# Minibinder mutations against MMS19

The target is the MMS19 nucleotide excision repair protein from Cunninghamellaceae, possibly just one domain of it.

Target sequence: MATTEAPEVIADNVQSLIPALLKLLEPEEKNAMNVRIATLKCLAQFPSSVSRDVLLPYAVYVTKQLGRTLDDKKRLVRKEAVDCRGKWFTITA

Starting binder: VIAEIIRRILRRVRRRRRSTADGEDERYAHVLIFLKRFLSPFYDALPDDDDVRALMDEISESLEELRRA

A model of the two together, with the target as the first chain:
Amino acid sequence: MATTEAPEVIADNVQSLIPALLKLLEPEEKNAMNVRIATLKCLAQFPSSVSRDVLLPYAVYVTKQLGRTLDDKKRLVRKEAVDCRGKWFTITA
Amino acid sequence: VIAEIIRRILRRVRRRRRSTADGEDERYAHVLIFLKRFLSPFYDALPDDDDVRALMDEISESLEELRRA
């Protein structure tokens, strides 16, 4: 269980951080593979770094949006997306 | 851009620290540690990005200052 004590400031900014990260994954953004992988690694850190109570309202949204990245044309991005989505599933499991 | 959002968080955290500063340095340090971990994948992926590098350096310096104080 993530026990990182994320202060209220982090919690208040999750609302901005998560959509911004998911936007970097959108095909229309045409970001480089390295950027897409870094984005997924960053998103994967939330379940272990931010309290479950803070992330719970976003978990369905994030896992749904990550579903699109499971179809990414680059195998390395697809692998990272599977790993990231799996970590976010622990929030709702 | 992610760096700008992180910089805004850092400004808010520092402003909040000043208003409740006395025994809250540990909470401030926890936020800085989180931001450093959060930014690390971009720092690694974009070694020539001036915004990401400057922000990472600033966070690291702030953590070092807290350790000394």

All structures and outcomes here are model predictions, not experimental results.

## 1. V31S + F38L

In the binder's second helix, Val31 rests on target Ile10, and Phe38 covers target Leu17, Leu21, Cys42 and Phe46. This variant comes out ahead in the prediction and becomes the parent sequence. Ser31 sits against target Pro7, while Leu38 keeps all of the old hydrophobic partners except Leu21. Leucine may fit this patch more comfortably than a rigid ring, but either mutation could be responsible.

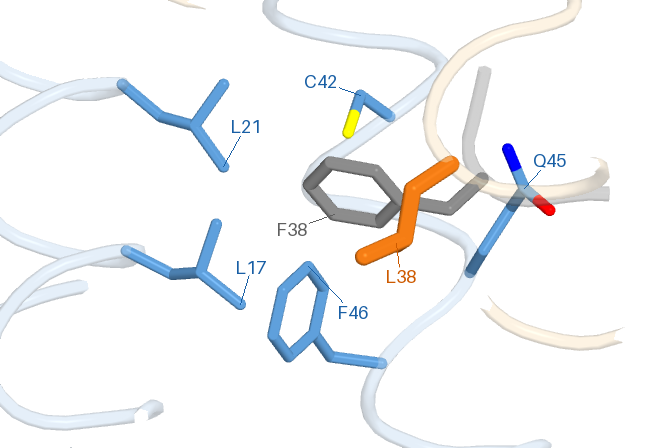
F38L beside target Leu17, Leu21, Cys42, Gln45 and Phe46, with the old side chain gray, the new one orange and target residues blue. The close-ups each come from a single predicted structure, whose polar contacts are dashed; some don't hold up in repeat predictions, and the text doesn't count them.

## 2. V1D + I9V + L38Q

The binder's N-terminal Val1 grazes target Leu24, Ile9 in the first helix meets target Asn13 and Leu17, and Leu38 lies on the hydrophobic patch. The prediction comes out about level, so the parent sequence stays. The binder shifts, with Val9 keeping Leu17 and Gln38 trading target Leu17 and Cys42 for hydrogen bonds to Ser49 and the Gln45 backbone. Gains and losses may be cancelling.

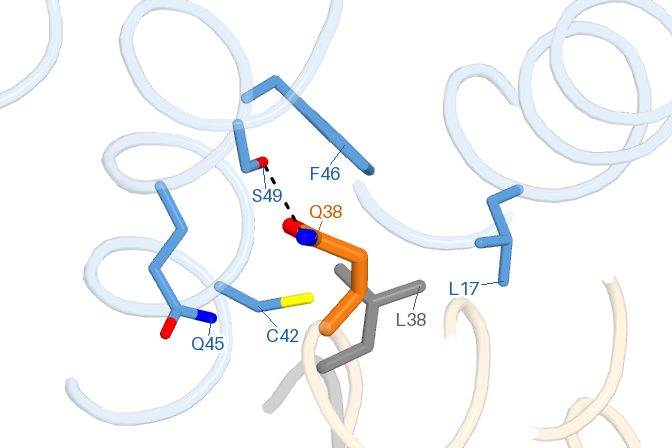
L38Q with target Leu17, Cys42, Gln45, Phe46 and Ser49.

## 3. R12E + H30P + L38Q

Binder Arg12 hydrogen-bonds to target Asn13, His30 brushes target Pro7, and Leu38 contacts target Leu17, Cys42 and Phe46. Together, the mutations come out behind in the prediction. The pose moves, and neither Glu12 nor Pro30 holds a steady contact. Gln38 keeps target Phe46 and bonds to Ser49. Plausible costs include the lost arginine bond, reduced hydrophobic packing and a proline disturbing the second helix.

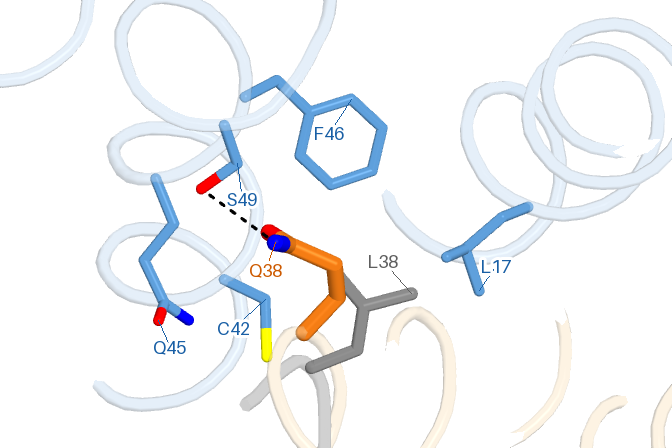
L38Q among target Leu17, Cys42, Gln45, Phe46 and Ser49.

## 4. R12S + V13W

On the binder's first helix, Arg12 bonds to target Asn13 and Val13 leans on target Val9. The prediction puts this pair behind the parent sequence. Trp13 keeps the valine contact and adds packing and a hydrogen bond with Asn13, but Ser12 has no steady partner. Perhaps the tryptophan cannot make up for the arginine, or is itself too bulky.

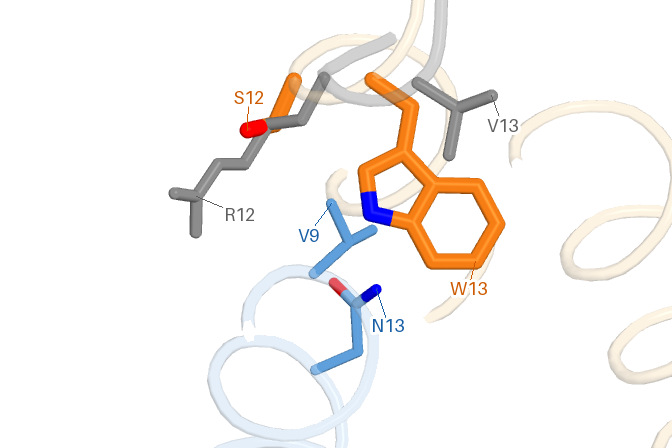
V13W and R12S near target Val9 and Asn13.

## 5. V1S

Binder Val1 makes only a glancing contact with target Leu24. With serine there, the design comes out far ahead in the prediction and is the new parent sequence. Ser1 has no steady target contact, and binder Phe34 loses target Val50, so the contacts do not explain the gain. Serine and aspartate both cap helix N-termini well, which might have helped here and in variant 2.

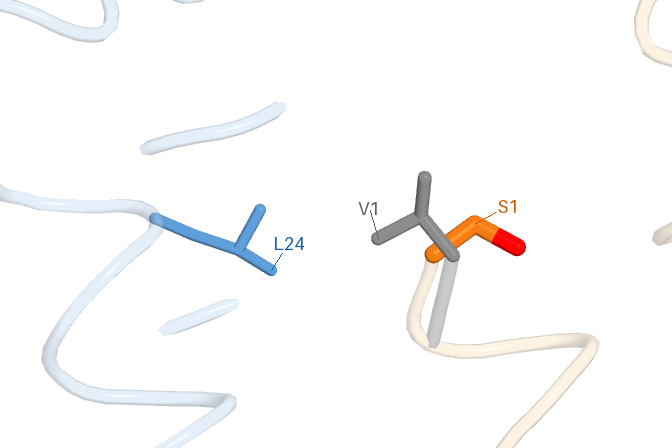
V1S next to target Leu24.

## 6. I2A

Binder Ile2, at the start of the first helix, sits against target Leu21. Alanine comes out behind in the prediction. It only skims target Leu24, and binder His30 and Ser31 lose target Pro7. The missing hydrophobic contact is a likely cost, at least in this sequence background.

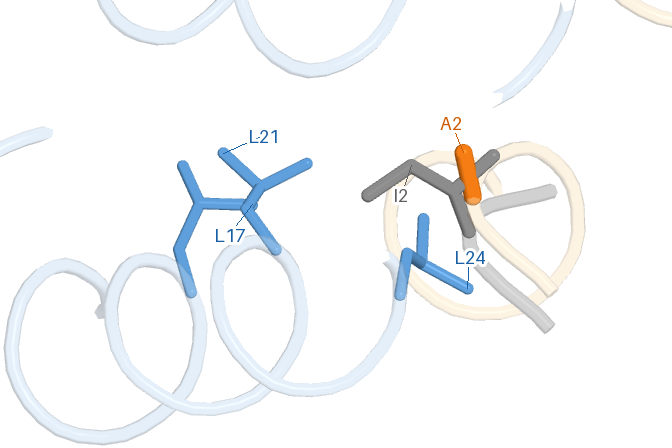
I2A with target Leu17, Leu21 and Leu24.

## 7. L38Q

In the current parent sequence, binder Leu38 contacts target Cys42 and Phe46. On its own, glutamine comes out far behind in the prediction. It keeps Phe46 and hydrogen-bonds to target Ser49, but gives up Cys42. One hydrogen bond probably cannot repay the cost of placing a polar amide on a hydrophobic patch. In variant 2, the other mutations or the shifted pose may have masked that cost.

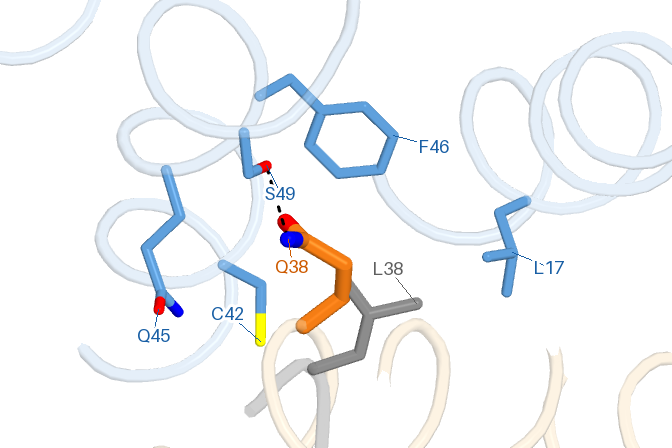
L38Q facing target Leu17, Cys42, Gln45, Phe46 and Ser49.

## 8. I9E + R12H + P41V

Binder Ile9 touches target Asn13 and Leu17, and Arg12 bonds to Asn13. Pro41, in the second helix, nestles against target Ala38, Lys41 and Cys42. The variant comes out far behind in the prediction. Glu9 bonds to target Ser16 but brings a charge up against Leu17, His12 has no steady partner, and Val41 loses Cys42. Any of these could contribute.

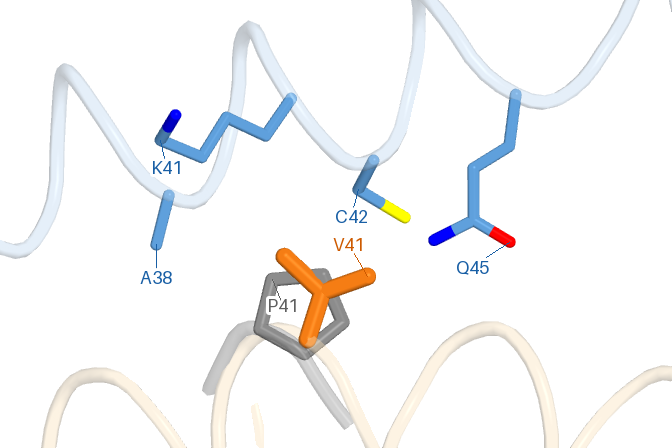
P41V with target Ala38, Lys41, Cys42 and Gln45.

## 9. P41Y

This time binder Pro41 changes alone, at its site on target Ala38, Lys41 and Cys42. Tyrosine comes out behind in the prediction. It keeps those partners and adds packing and a hydrogen bond with target Gln45, while binder Arg37 loses its backbone hydrogen bond to that residue. Proline's compact ring may set a local geometry that matters more than extra contacts.

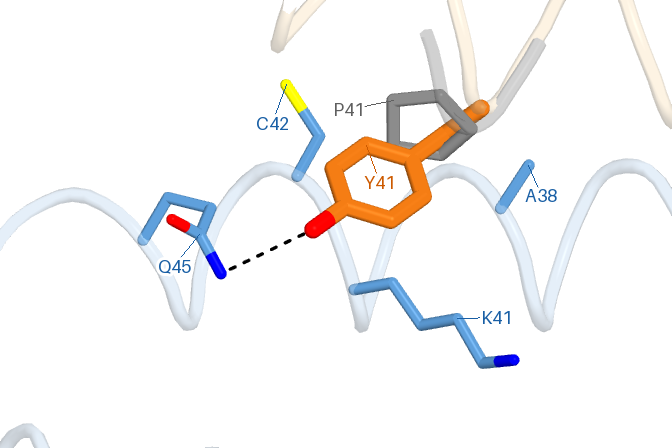
P41Y beside target Ala38, Lys41, Cys42 and Gln45.

## 10. R12L + R16M + F34V

Binder Arg12 bonds to target Asn13, and Arg16 forms a salt bridge with target Glu8. Phe34, in the second helix, spans target Ala6, Pro7, Ile10 and Ser49. In the prediction, the triple mutant comes out far behind. Leu12 and Met16 cannot make the polar interactions, and Val34 reaches only Ser49. Losing both the aromatic coverage and the arginines probably explains it, in unknown proportions.

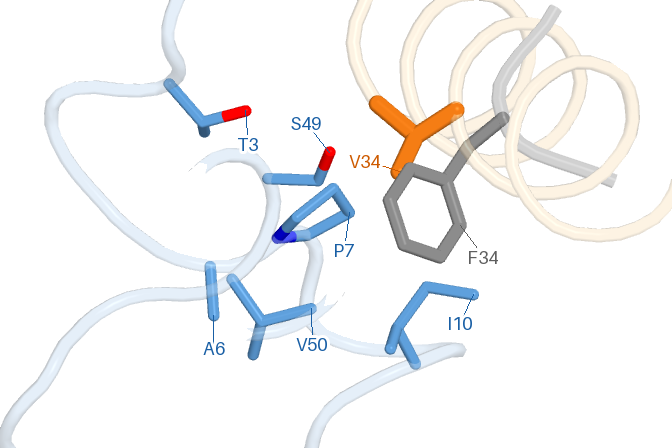
F34V with target Thr3, Ala6, Pro7, Ile10, Ser49 and Val50.

## 11. I5V

Binder Ile5 lies against target Leu17. Valine comes out roughly even in the prediction and is not carried forward. It keeps that contact, while binder Arg16 switches its salt bridge from target Glu8 to Asp12. Isoleucine's extra carbon seems dispensable here.

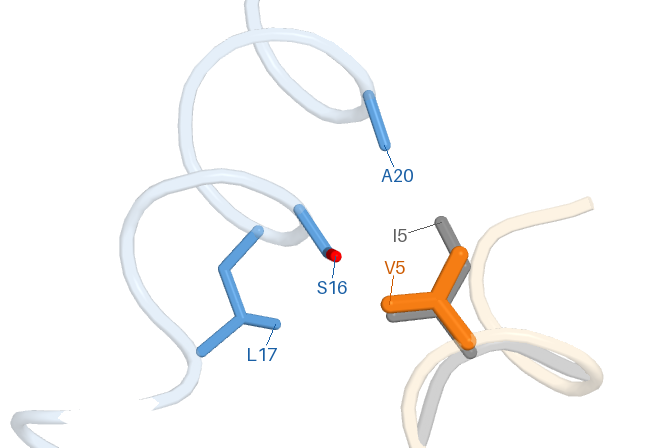
I5V near target Ser16, Leu17 and Ala20.

## 12. P41L

Leucine replaces binder Pro41, which fits against target Ala38, Lys41 and Cys42. The prediction places it far behind the parent sequence. Leu41 loses Ala38, and the backbone hydrogen bond between binder Arg37 and target Gln45 disappears again. Shape apparently matters more than hydrophobicity at this position.

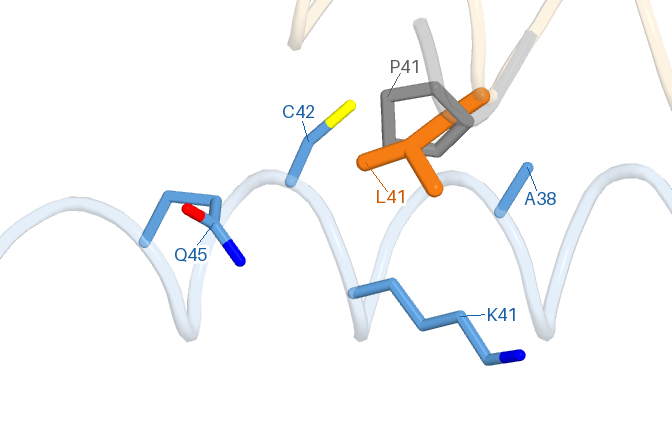
P41L against target Ala38, Lys41, Cys42 and Gln45.

## 13. I5D + L35D + F42E

Binder Ile5 touches target Leu17, Leu35 touches target Ile10, and Phe42 sits among target Leu21, Leu24, Ala38, Thr39 and Cys42. This variant comes out far behind in the prediction. No reliable binding pose emerges, so its new contacts are unknown. Charged groups are costly to bury, which likely matters when acids replace three hydrophobic interface residues.

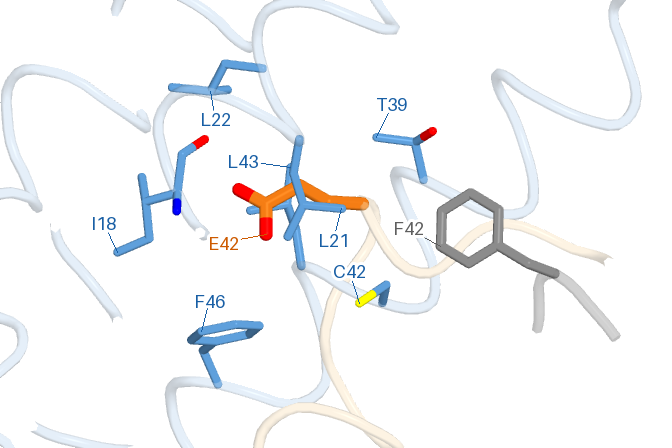
F42E laid onto the parent's pose, with target Ile18, Leu21, Leu22, Thr39, Cys42, Leu43 and Phe46.

## 14. V13K + R37S + F42R

Binder Val13 rests on target Val9. Arg37 bonds to target Ser49 and has a backbone hydrogen bond with Gln45, while Phe42 occupies the pocket by target Leu21 and Leu24. The combination comes out far behind in the prediction. Again the binder cannot be placed with confidence. A charge at position 42 is common to this variant and the previous one, making it a suspect, though neither isolates it.

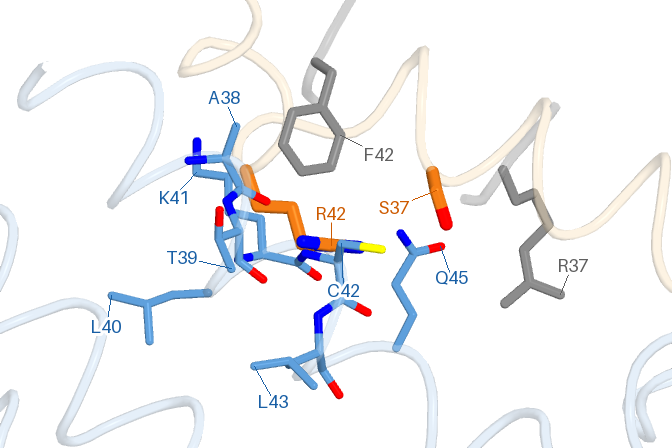
F42R and R37S laid onto the parent's pose, with target Ala38, Thr39, Leu40, Lys41, Cys42, Leu43 and Gln45.

## 15. P41N

Binder Pro41, on target Ala38, Lys41 and Cys42, becomes a small polar residue. Asparagine comes out behind in the prediction. It preserves those contacts and bonds to target Gln45, but binder Arg37 loses its bonds to Gln45 and Ser49. As with tyrosine, the new bond seems not to replace what proline provides.

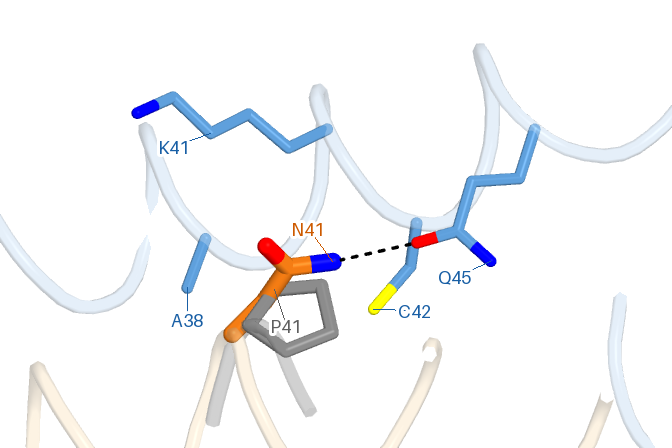
P41N with target Ala38, Lys41, Cys42 and Gln45.

## 16. P41N + D57R

The same mutation of binder Pro41 is paired with one at Asp57, a third-helix residue with no steady target contact. This pair also comes out behind in the prediction. Asn41 touches only target Ala38 and Cys42, and Arg57 finds no partner. Losing proline is probably enough to account for the result.

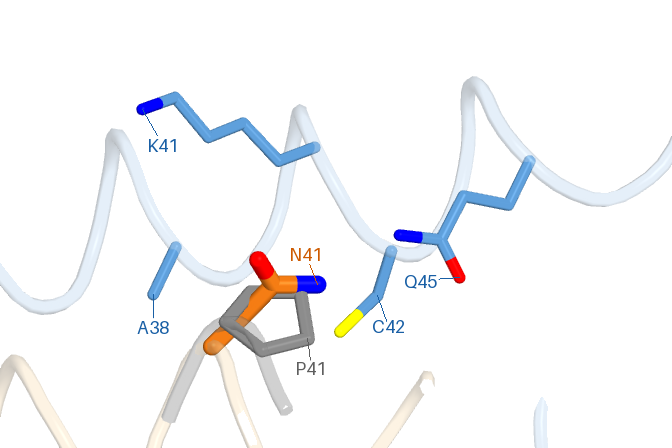
P41N near target Ala38, Lys41, Cys42 and Gln45.

## 17. I9V

Binder Ile9 contacts target Asn13 and Leu17. The prediction has valine about level with the parent sequence, which is retained. Val9 keeps both partners, suggesting that either branched side chain is large enough.

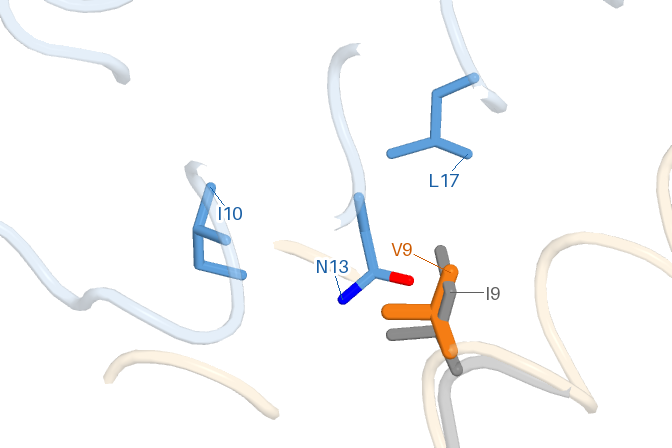
I9V with target Ile10, Asn13 and Leu17.

## 18. P41N + D44E

Binder Pro41 lies on target Ala38, Lys41 and Cys42, while nearby Asp44 has no steady target contact. Changing both comes out behind in the prediction. Asn41 keeps the proline's partners and bonds to target Gln45, which again loses its backbone hydrogen bond with binder Arg37. Glu44 gains no contact and offers no evident rescue.

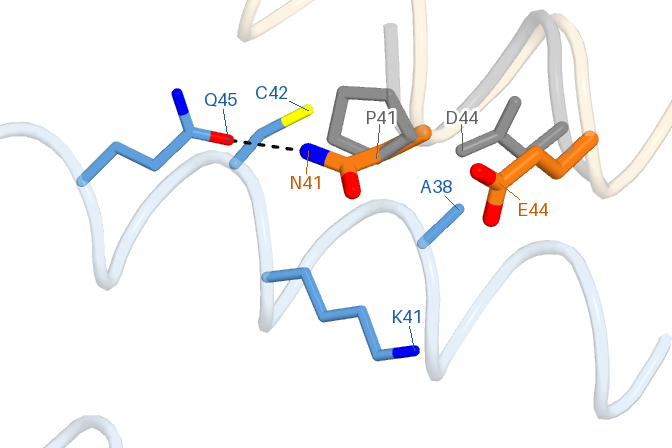
P41N and D44E with target Ala38, Lys41, Cys42 and Gln45.

## 19. I2A + I9V + Y28F

Binder Ile2 touches target Leu21, Ile9 touches target Asn13 and Leu17, and Tyr28 in the second helix has no steady target contact. This variant comes out ahead in the prediction and becomes the parent sequence. Ala2 skims target Leu24, Val9 keeps its partners, and Phe28 still has none. Binder Ile5 moves from target Leu17 to Leu24, Arg12 gains a bond to target Ser16, and Arg16 pairs with target Asp12.

Alone, I2A was unfavorable and I9V neutral. The gain may come from Phe28 acting within the binder, or from the combination reseating the first helix, but Y28F is never tested separately.

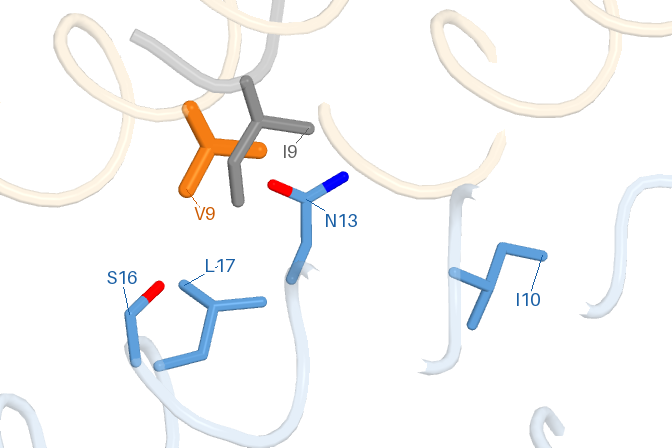
I9V beside target Ile10, Asn13, Ser16 and Leu17.

## What this target wants

Variant 19 is the best design overall, carrying V1S + I2A + I9V + Y28F + V31S + F38L. It comes out far ahead of the starting binder in the prediction, with a confidently modelled interface.

Final binder: SAAEIIRRVLRRVRRRRRSTADGEDERFAHSLIFLKRLLSPFYDALPDDDDVRALMDEISESLEELRRA

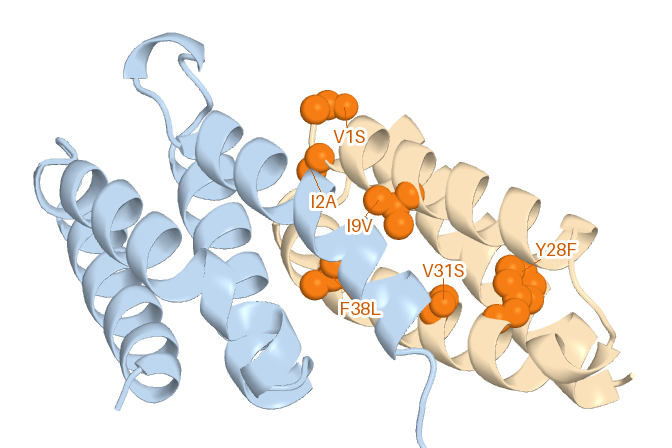
The final complex, with the target pale blue, the binder pale orange and side chains that differ from the start as orange spheres.

The predictions favor a hydrophobic face on the binder's second helix. Phe34 covers target Ile10, Phe46, Ser49 and Val50, Leu38 sits on target Leu17, Cys42 and Phe46, and Phe42 fills the pocket by target Leu21 and Leu24. Binder Pro41 beats every replacement tried. The evidence is direct for positions 38 and 41, while the case for the phenylalanines rests on contacts and combined mutations.

On the first helix, isoleucine or valine suits positions 5 and 9, and serine is strongly favored over valine at position 1. Binder Arg12, Arg16 and Arg27 complement the target's polar edge at Glu8, Asp12, Asn13 and Ser16, while Arg37 keeps its backbone hydrogen bond with target Gln45.

The predictions argue against putting charges on the hydrophobic face, removing Arg12, shrinking Phe34, or trading Leu38 or Pro41 for an extra hydrogen bond.